Biochemist: The target is ESX secretion-associated protein EspG from Amycolatopsis: MPNDNGSLVLSALEFEMLWEAERLPRRHVALDVPSPGTTHTERAALIEEAWESLRARGLARGHQASGELVDMLNLFAHPRLAIDVWVWTDREIKGQAVSVGNQALLGVIDAGQVWLIPARESSLAEAAVSVAGDLGPGVGQSISIPHDVLVQADAAARGEAKALVTALEDLDVPLWQAQEVAGMLLGQEARGQFGAERAGRDGRPRRADGVVAFYDTDAGRYLFQVARNRDGRDWATITPADNQLLATRIREVADF

The starting minibinder is: RRRRRRRRRDRRRGGFFVLFLLYKLMRLVYAAYYEIDERRDSGERRREIRSARRIFRVAIAILEEAGADPEADSVRRLLDRL

Backbone model:
């Protein structure tokens, strides 16, 4: 029985080198990695070490990646559906969950390492959300207010919570909603967002208009999303969210 | 030395500003990046790269002004690779 994990870890150089060796098109911004080596000689030595590392792991023969690894890279190069993820904590964690038919992969870039993780097409949004890590929903309730009202109140508040409540109330947001919003927005530590792209008829990617954002506080995880209502106006929604709610909203964004 | 760097990064970043700006700025960054990928003419490609660099620098400045330094660093790394 093969390893149930099936995940691969590549260095940034191994990933970049393999991408170049397979002559794949320019990578998605979420798969961007640093390029080490400041001289031609230094880089050439690092590249040969990378090939030896791949060979030692059975991932290459000579200067040719294994068929399985090439297939994985091609999924990221030519997906039918791609969900990108960006997480900002004390460091950047980013990547894509991609699928073609029933084949799916999660690619994660963290601290100069590239993780290629098996995924299922039926739970692609959940794979993307897993990059944010596990955290339960925060405290509060779902509040929706006009996006321009929130932006205006935030500018007036200058980063102070009590001033935010006052500014929202001055813009005719009921006090109870203003207090809920201020309470849910305070103490942000981690933030992130998800977007979606699909292959178009001409092979060019088409990006969804919507974004699902999240943030974490001491109280837990929250969803932030801006969407246009039937009144033609943009509304911001802030709500406590578990990972299942994030995945549900991502799937809705990706259904275009 | 590392403690001073961490205090700058540990101060509360962005708050509400980051959430309101990020989705729009990242859409602009994505659009500029994909425009480059579709050019065939090397002269046009160079012009699009210069345009994308200008957009990225504006995005970085806005994010830094909003206190969203980690997000600005992400865009800066993309800029450095253009």
């Amino acid at each position: 029985m093969p390893n149930d994990n099936g995940s691969l870890v590549l260095s940034a150089l191994e990933f970049e080198m393999l991408w170049e060796a397979e002559r794949l098109p320019r990578r998605h911004v979420a798969l961007d990695v640093p390029s080490p080596g400041t001289t031609h000689t230094e880089r050439a030595a690092l590249i040969e070490e990378a090939w030896e590392s791949l060979r030692a792991r059975g991932l290459a023969r000579g200067h040719q990646a294994s068929g399985e690894l090439v297939d994985m890279l091609n999924l990221f190069a030519h997906p039918r559906l791609a969900i990108d993820v960006w997480v900002w904590t004390d460091r950047e964690i980013k990547g894509q969950a991609v699928s073609v038919g029933n084949q799916a992969l999660l690619g994660v870039i963290d601290a100069g390492q590239v993780w290629l993780i098996p995924a299922r097409e039926s739970s692609l949004a959940e794979a993307a959300v897993s990059v944010a890590g596990d955290l339960g929903p925060g405290v509060g309730q779902s509040i929706s207010i006009p996006h321009d009202v929130l932006v205006q109140a935030d500018a007036a508040a200058r980063g102070e919570a009590k001033a935010l409540v006052t500014a929202l109330e001055d813009l005719d947001v009921p006090l109870w909603q203003a207090q809920e919003v201020a309470g849910m927005l305070l103490g942000q530590e981690a933030r992130g967002q998800f977007g979606a792209e699909r292959a178009g008829r001409d092979g060019r990617p088409r990006r969804a208009d919507g974004v699902v954002a999240f943030y974490d506080t001491d109280a837990g995880r929250y969803l932030f999303q801006v969407a246009r209502n039937r009144d033609g106006r943009d509304w911001a929604t802030i709500t406590p969210a578990d990972n299942q709610l994030l995945a549900t909203r991502i799937r809705e964004v990706a259904d275009f | 030395r590392r403690r001073r760097r961490r205090r700058r990064r540990d101060r509360r970043r962005g708050g509400f500003f980051v959430l309101f700006l990020l989705y729009k700025l990242m859409r602009l960054v994505y659009a500029a990046y994909y425009e480059i990928d579709e050019r065939r003419d090397s002269g046009e490609r160079r012009r699009e790269i210069r345009s994308a660099r200008r957009i990225f620098r504006v995005a970085i400045a806005i994010l830094e002004e909003a206190g969203a330094d980690p997000e600005a660093d992400s865009v800066r790394r993309l800029l450095d690779r253009l």

Structural biologist: Every structure and binding effect here is computed, not measured.

Biochemist: In the binder's fourth helix, E71 touches target W88 and pairs with R191, while L78 rests against V29 and D32. What verdict would you give E71Q+L78Y?

Structural biologist: Unfavourable; predicted binding goes down. Q71 keeps W88 but loses the salt bridge. Y78 touches target V29 and W86 and hydrogen-bonds to E92. Either replacement could be responsible, and the start remains the baseline.

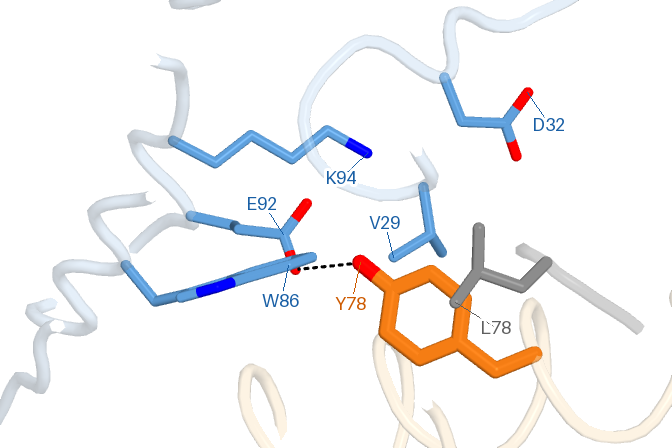
L78Y near target V29, D32, W86 and E92, with the old side chain gray, the new one orange and target residues blue. Throughout, dashed lines are the polar contacts of just the one model drawn; only those that persist from model to model count as bonds in the text.

Biochemist: Binder F16, in the second helix, leans on target L185, and loop residue A68 grazes R191. Would F16E+A68L be expected to raise or lower binding?

Structural biologist: Neither; predicted binding is about unchanged, so the baseline stays. E16 touches target Q188 instead, and L68 lies against R191. A loss and a gain may cancel.

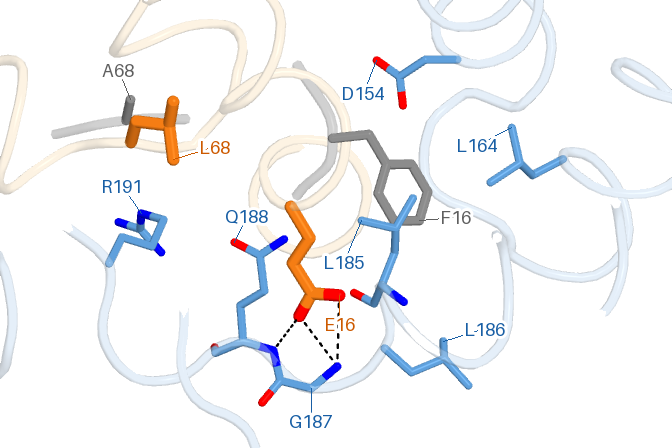
F16E+A68L near target L185, Q188 and R191.

Biochemist: Binder Y33, in the second helix, touches target R26 and V29 and hydrogen-bonds to R26 and the R27 backbone. What happens with Y33M?

Structural biologist: Predicted binding increases, and this becomes the baseline. M33 keeps only V29, while binder Y34 gains target R207. A flexible hydrophobic chain may fit this loop more easily, though the contacts alone don't explain the gain.

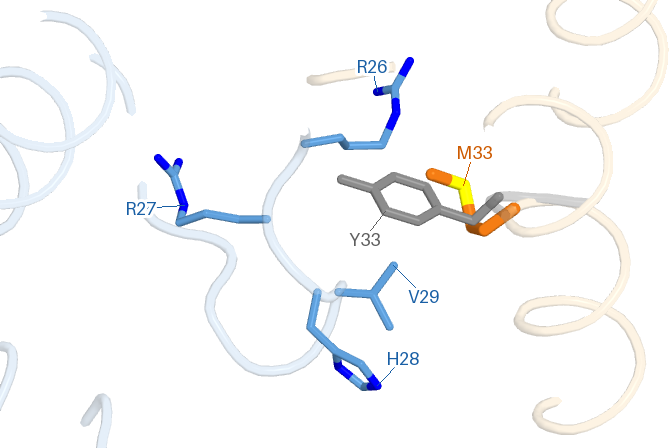
Y33M beside target R26, R27, H28 and V29.

Biochemist: Binder R5, in the first helix, has no lasting hold on the target. What's R5Y likely to do?

Structural biologist: Likely nothing, by the prediction. Tyrosine finds no regular partner either, and R5 stays.

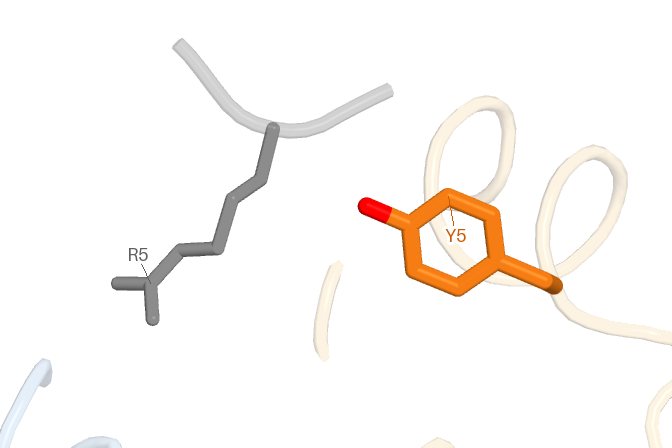
R5Y, with the old binder laid onto the new pose and no target residue close enough to draw.

Biochemist: In the second helix, binder M26 touches target W86 and Q193; Y34 hydrogen-bonds to E197 and touches P205 and R207. Is M26F+Y34R predicted to be a stronger or weaker binder?

Structural biologist: Stronger, as modelled, and both replacements are kept. F26 sits against target W86 and W88, plausibly good company for an aromatic ring, while R34 makes no persistent contact. This round can't divide the credit.

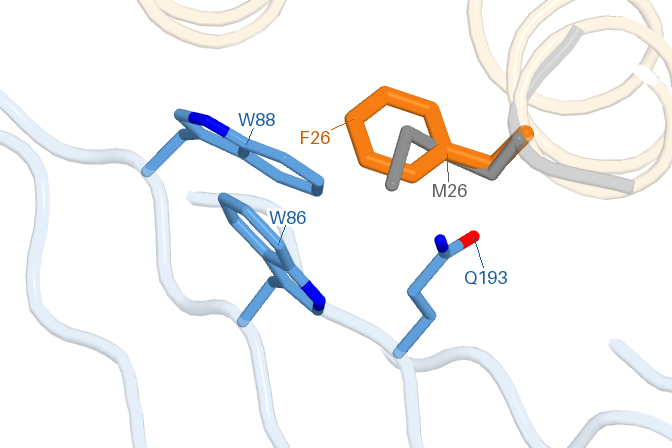
M26F with target W86, W88 and Q193.

Biochemist: Binder S74, in the fourth helix, touches target W86 and W88 and hydrogen-bonds to W88 and E92. What does S74E do to computed affinity?

Structural biologist: It sharply reduces predicted affinity, so serine stays. The binder can no longer be placed with confidence. Glutamate probably crowds the tryptophans and repels target E92.

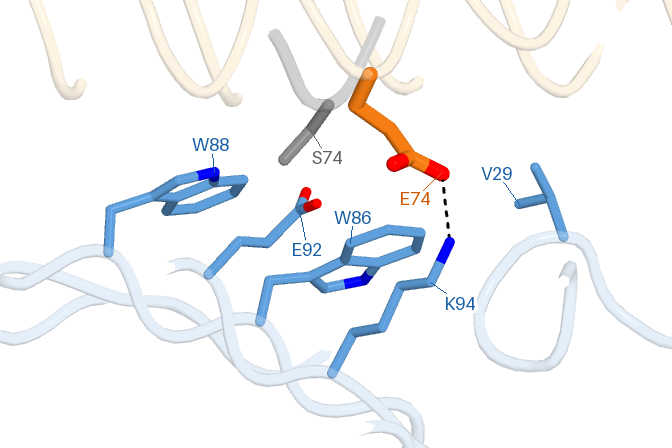
S74E near target W86, W88 and E92.

Biochemist: Binder E71 still touches target W88 and pairs with R191. Your verdict on E71A?

Structural biologist: Favourable; predicted binding goes up, and A71 joins the baseline. It retains W88 without the salt bridge. Elsewhere, the binder's G15 backbone bonds to target D154, and Y23 to the V211 backbone. A small side chain may let the binder settle better.

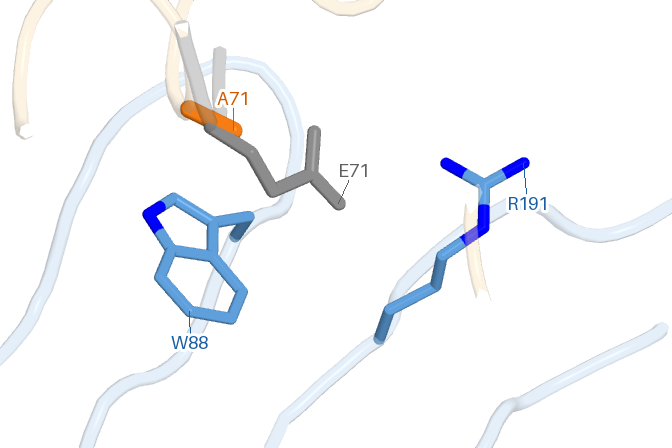
E71A with target W88 and R191.

Biochemist: Binder R34 has no consistent partner. Would R34Y be expected to raise or lower binding?

Structural biologist: The prediction is that it lowers it greatly, so R34 stays. Tyrosine regains target E197, P205 and R207, but binder D37 loses its salt bridge to target R26. That loss may matter, though the contacts explain little. Arginine probably contributed to the earlier paired gain.

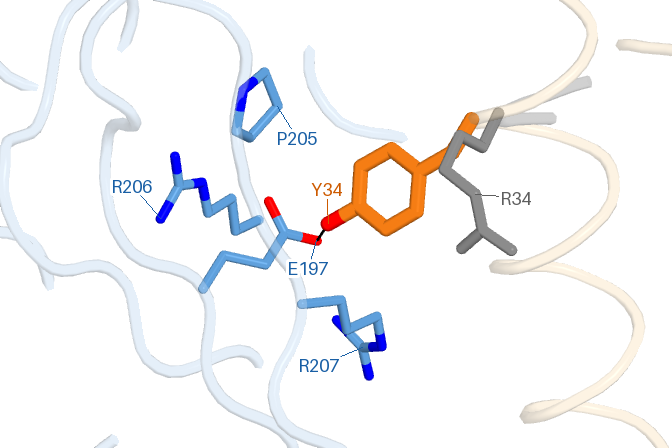
R34Y with target E197, P205 and R207.

Biochemist: Binder Y30, in the second helix, touches target H28, V29 and R207 and hydrogen-bonds to D84 and W86. What happens with Y30F?

Structural biologist: Predicted binding decreases steeply, and Y30 is retained. The ring keeps its neighbours, but those hydrogen bonds vanish, as do binder G15 and F16 backbone bonds to target D154. The hydroxyl seems to anchor the helix.

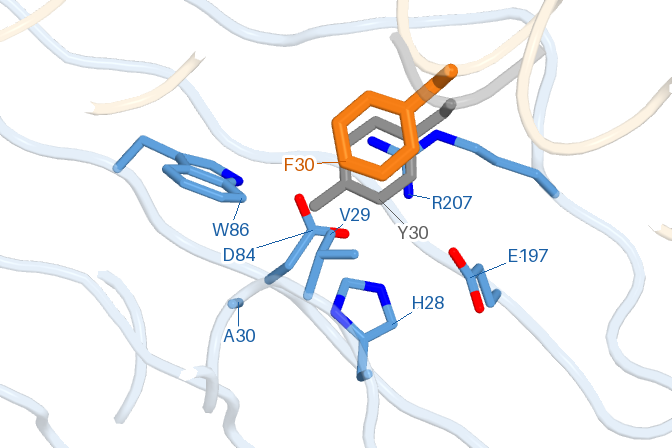
Y30F with target H28, V29, D84, W86 and R207.

Biochemist: Binder F20, on the same helix, nestles against target L150, V151, D154 and F224. What's F20L likely to do?

Structural biologist: It is expected to diminish binding badly, so the baseline holds. L20 misses L150, and the G15 and F16 bonds to target D154 go again. Leucine probably underfills this largely hydrophobic pocket.

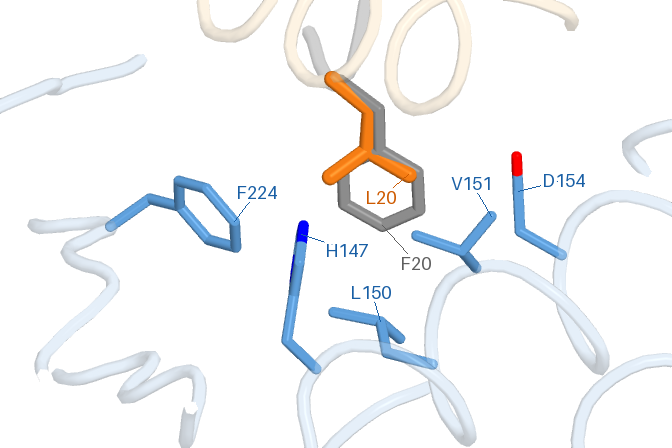
F20L with target L150, V151, D154 and F224.

Biochemist: Nearby, binder L22 lies against target W88. Is L22I modelled as stronger or weaker?

Structural biologist: Much weaker in the prediction, so leucine stays. I22 still touches W88, but binder G15 loses its bonds to target D154 and Q188. Branching close to the backbone may shift the helix.

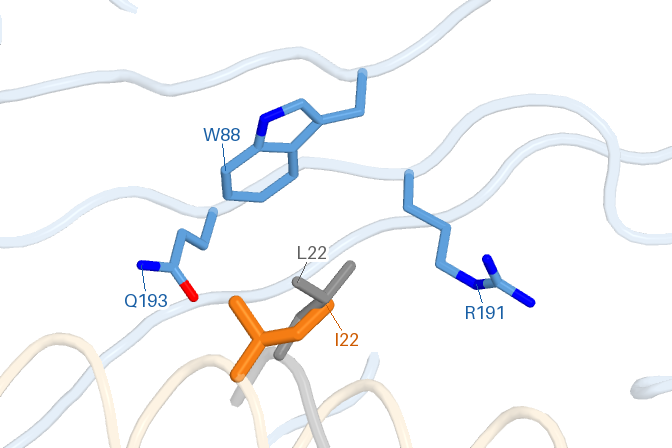
L22I with target W88, R191 and Q193.

Biochemist: Binder loop residue R13 shares a backbone hydrogen bond with target G159. What does R13K do to predicted affinity?

Structural biologist: It reduces modelled affinity a great deal and is dropped. K13 only brushes G159, and the G15 and F16 bonds to target D154 disappear. With the charge preserved, the contacts don't show why arginine matters.

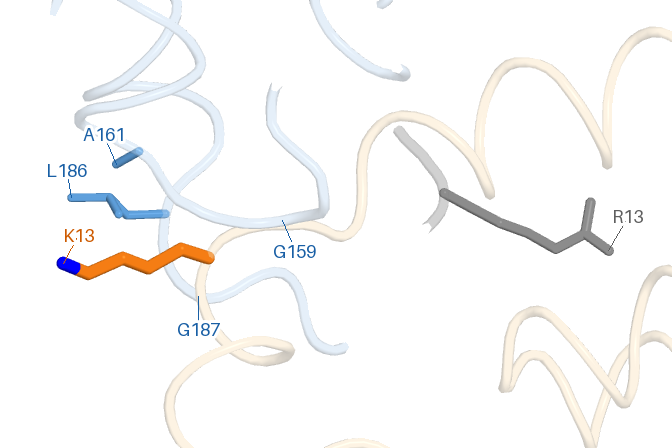
R13K near target G159 and A161, with the old binder laid onto the new pose.

Biochemist: Binder F16 touches target L185, Y215 and I238 and bonds to D154 through its backbone. Y23, also in the second helix, lies across target V211, A213 and F224 to V226, bonding to the V211 and V226 backbones. Your verdict on F16L+Y23L?

Structural biologist: Very unfavourable; predicted binding falls, and neither is kept. L16 holds D154 and L185 and gains L150, but leaves Y215 and I238. L23 touches Q193, V211 and F224 without hydrogen bonds. Losing either ring, or the hydroxyl, could be responsible.

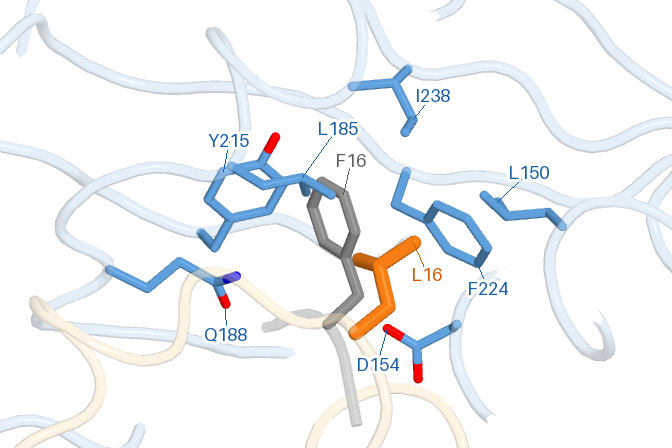
F16L with target L150, D154, L185, Y215 and I238.

Biochemist: Binder G14, in the loop, skims target D154, A155, R158 and G159. Would G14Y be expected to raise or lower binding?

Structural biologist: Lower it, by the prediction, so glycine stays. Y14 bonds to target D154 and G159 and reaches L164, L185 and L186, yet G15 and F16 lose their D154 bonds. The new contacts apparently can't repay disturbing the loop.

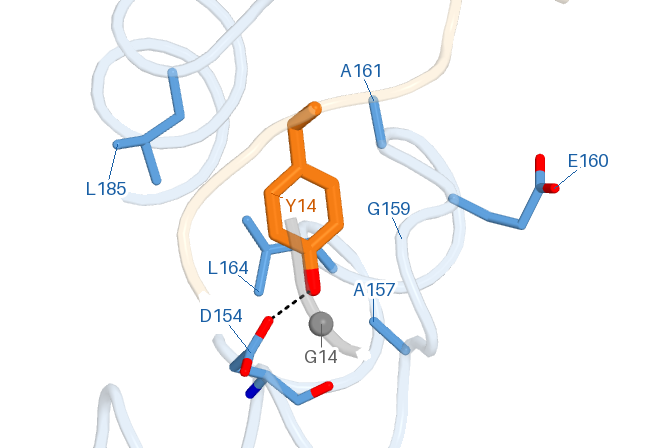
G14Y with target D154, G159, L164 and L185, the old binder laid onto the new pose.

Biochemist: Back to binder F20, in its pocket by target L150, V151 and F224. What happens with F20V?

Structural biologist: Predicted binding decreases heavily, and F20 remains. Valine reaches only V151. As with leucine, a smaller aliphatic group seems unable to stand in for the ring.

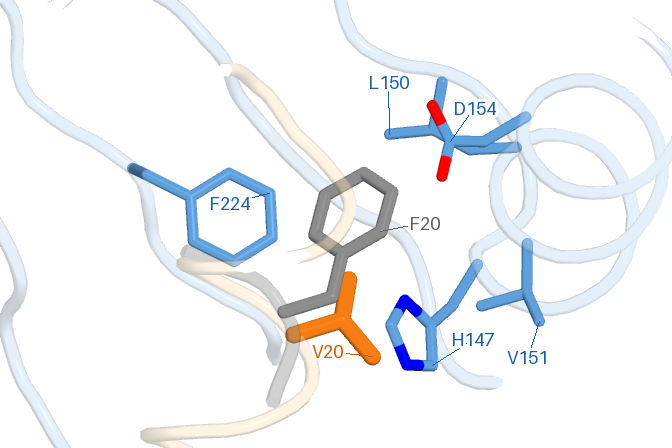
F20V with target L150, V151, D154 and F224.

Biochemist: Binder Y23 bonds to the target's V211 and V226 backbones, while R34 lacks a regular partner. What's Y23L+R34Y likely to do?

Structural biologist: It is predicted to diminish binding severely; the baseline stands. L23 touches target Q193, A213 and F224 but loses those bonds. Y34 meets R204 and P205, and binder D37 again loses target R26. R34Y alone was already very costly, so Y23L's share is unclear.

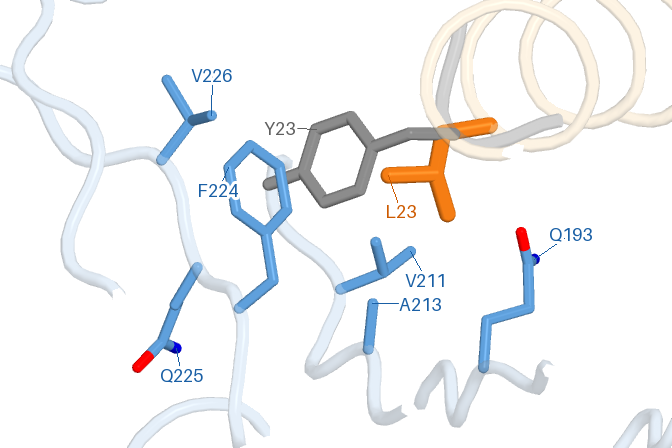
Y23L with target Q193, V211, A213, F224 and V226.

Biochemist: Binder G14 sits lightly against target D154 and G159. Is G14M expected to be stronger or weaker?

Structural biologist: Far weaker in the prediction, and it is discarded. M14 finds no stable partner, and G15 loses target D154. Both replacements here suggest the loop needs glycine's small size or flexibility, with tyrosine's contacts perhaps softening the cost.

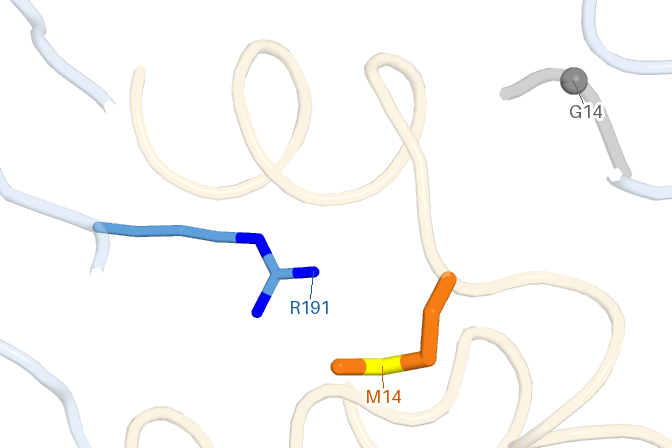
G14M with target R191, the old binder laid onto the new pose.

Biochemist: Which design is best overall?

Structural biologist: The one carrying M26F+Y33M+Y34R+E71A, with a confidently modelled interface and far better predicted binding than the start: RRRRRRRRRDRRRGGFFVLFLLYKLFRLVYAAMREIDERRDSGERRREIRSARRIFRVAIAILEEAGADPAADSVRRLLDRL

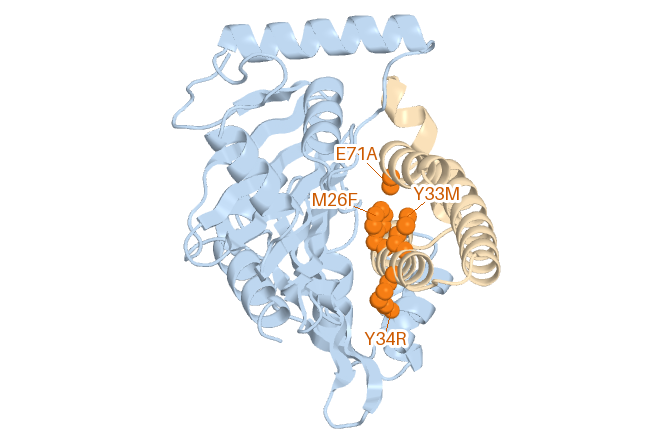
The final complex, target pale blue and binder pale orange, with side chains that differ from the start as orange spheres.

Biochemist: So what does this target want from a binder?

Structural biologist: The predictions favor a helix presenting aromatic and hydrophobic side chains along the target's strands. Binder F20 fills the pocket by target L150, V151 and F224, L22 and F26 meet the W86 and W88 patch, and Y30 offers its hydroxyl to D84 and W86. F16 and Y23 make broad contacts, though neither was replaced alone.

Just before that helix, they favor binder R13 and G14, with the following backbone bonded to target D154. Further along, they prefer methionine at binder 33 and arginine at 34 over tyrosines, and small residues, A71 and S74, facing target W88.

They argue against shrinking binder 20, putting isoleucine at 22, removing the hydroxyl at 30, adding bulk at 14 or placing glutamate at 74. Extra contacts alone are no guarantee of better predicted binding.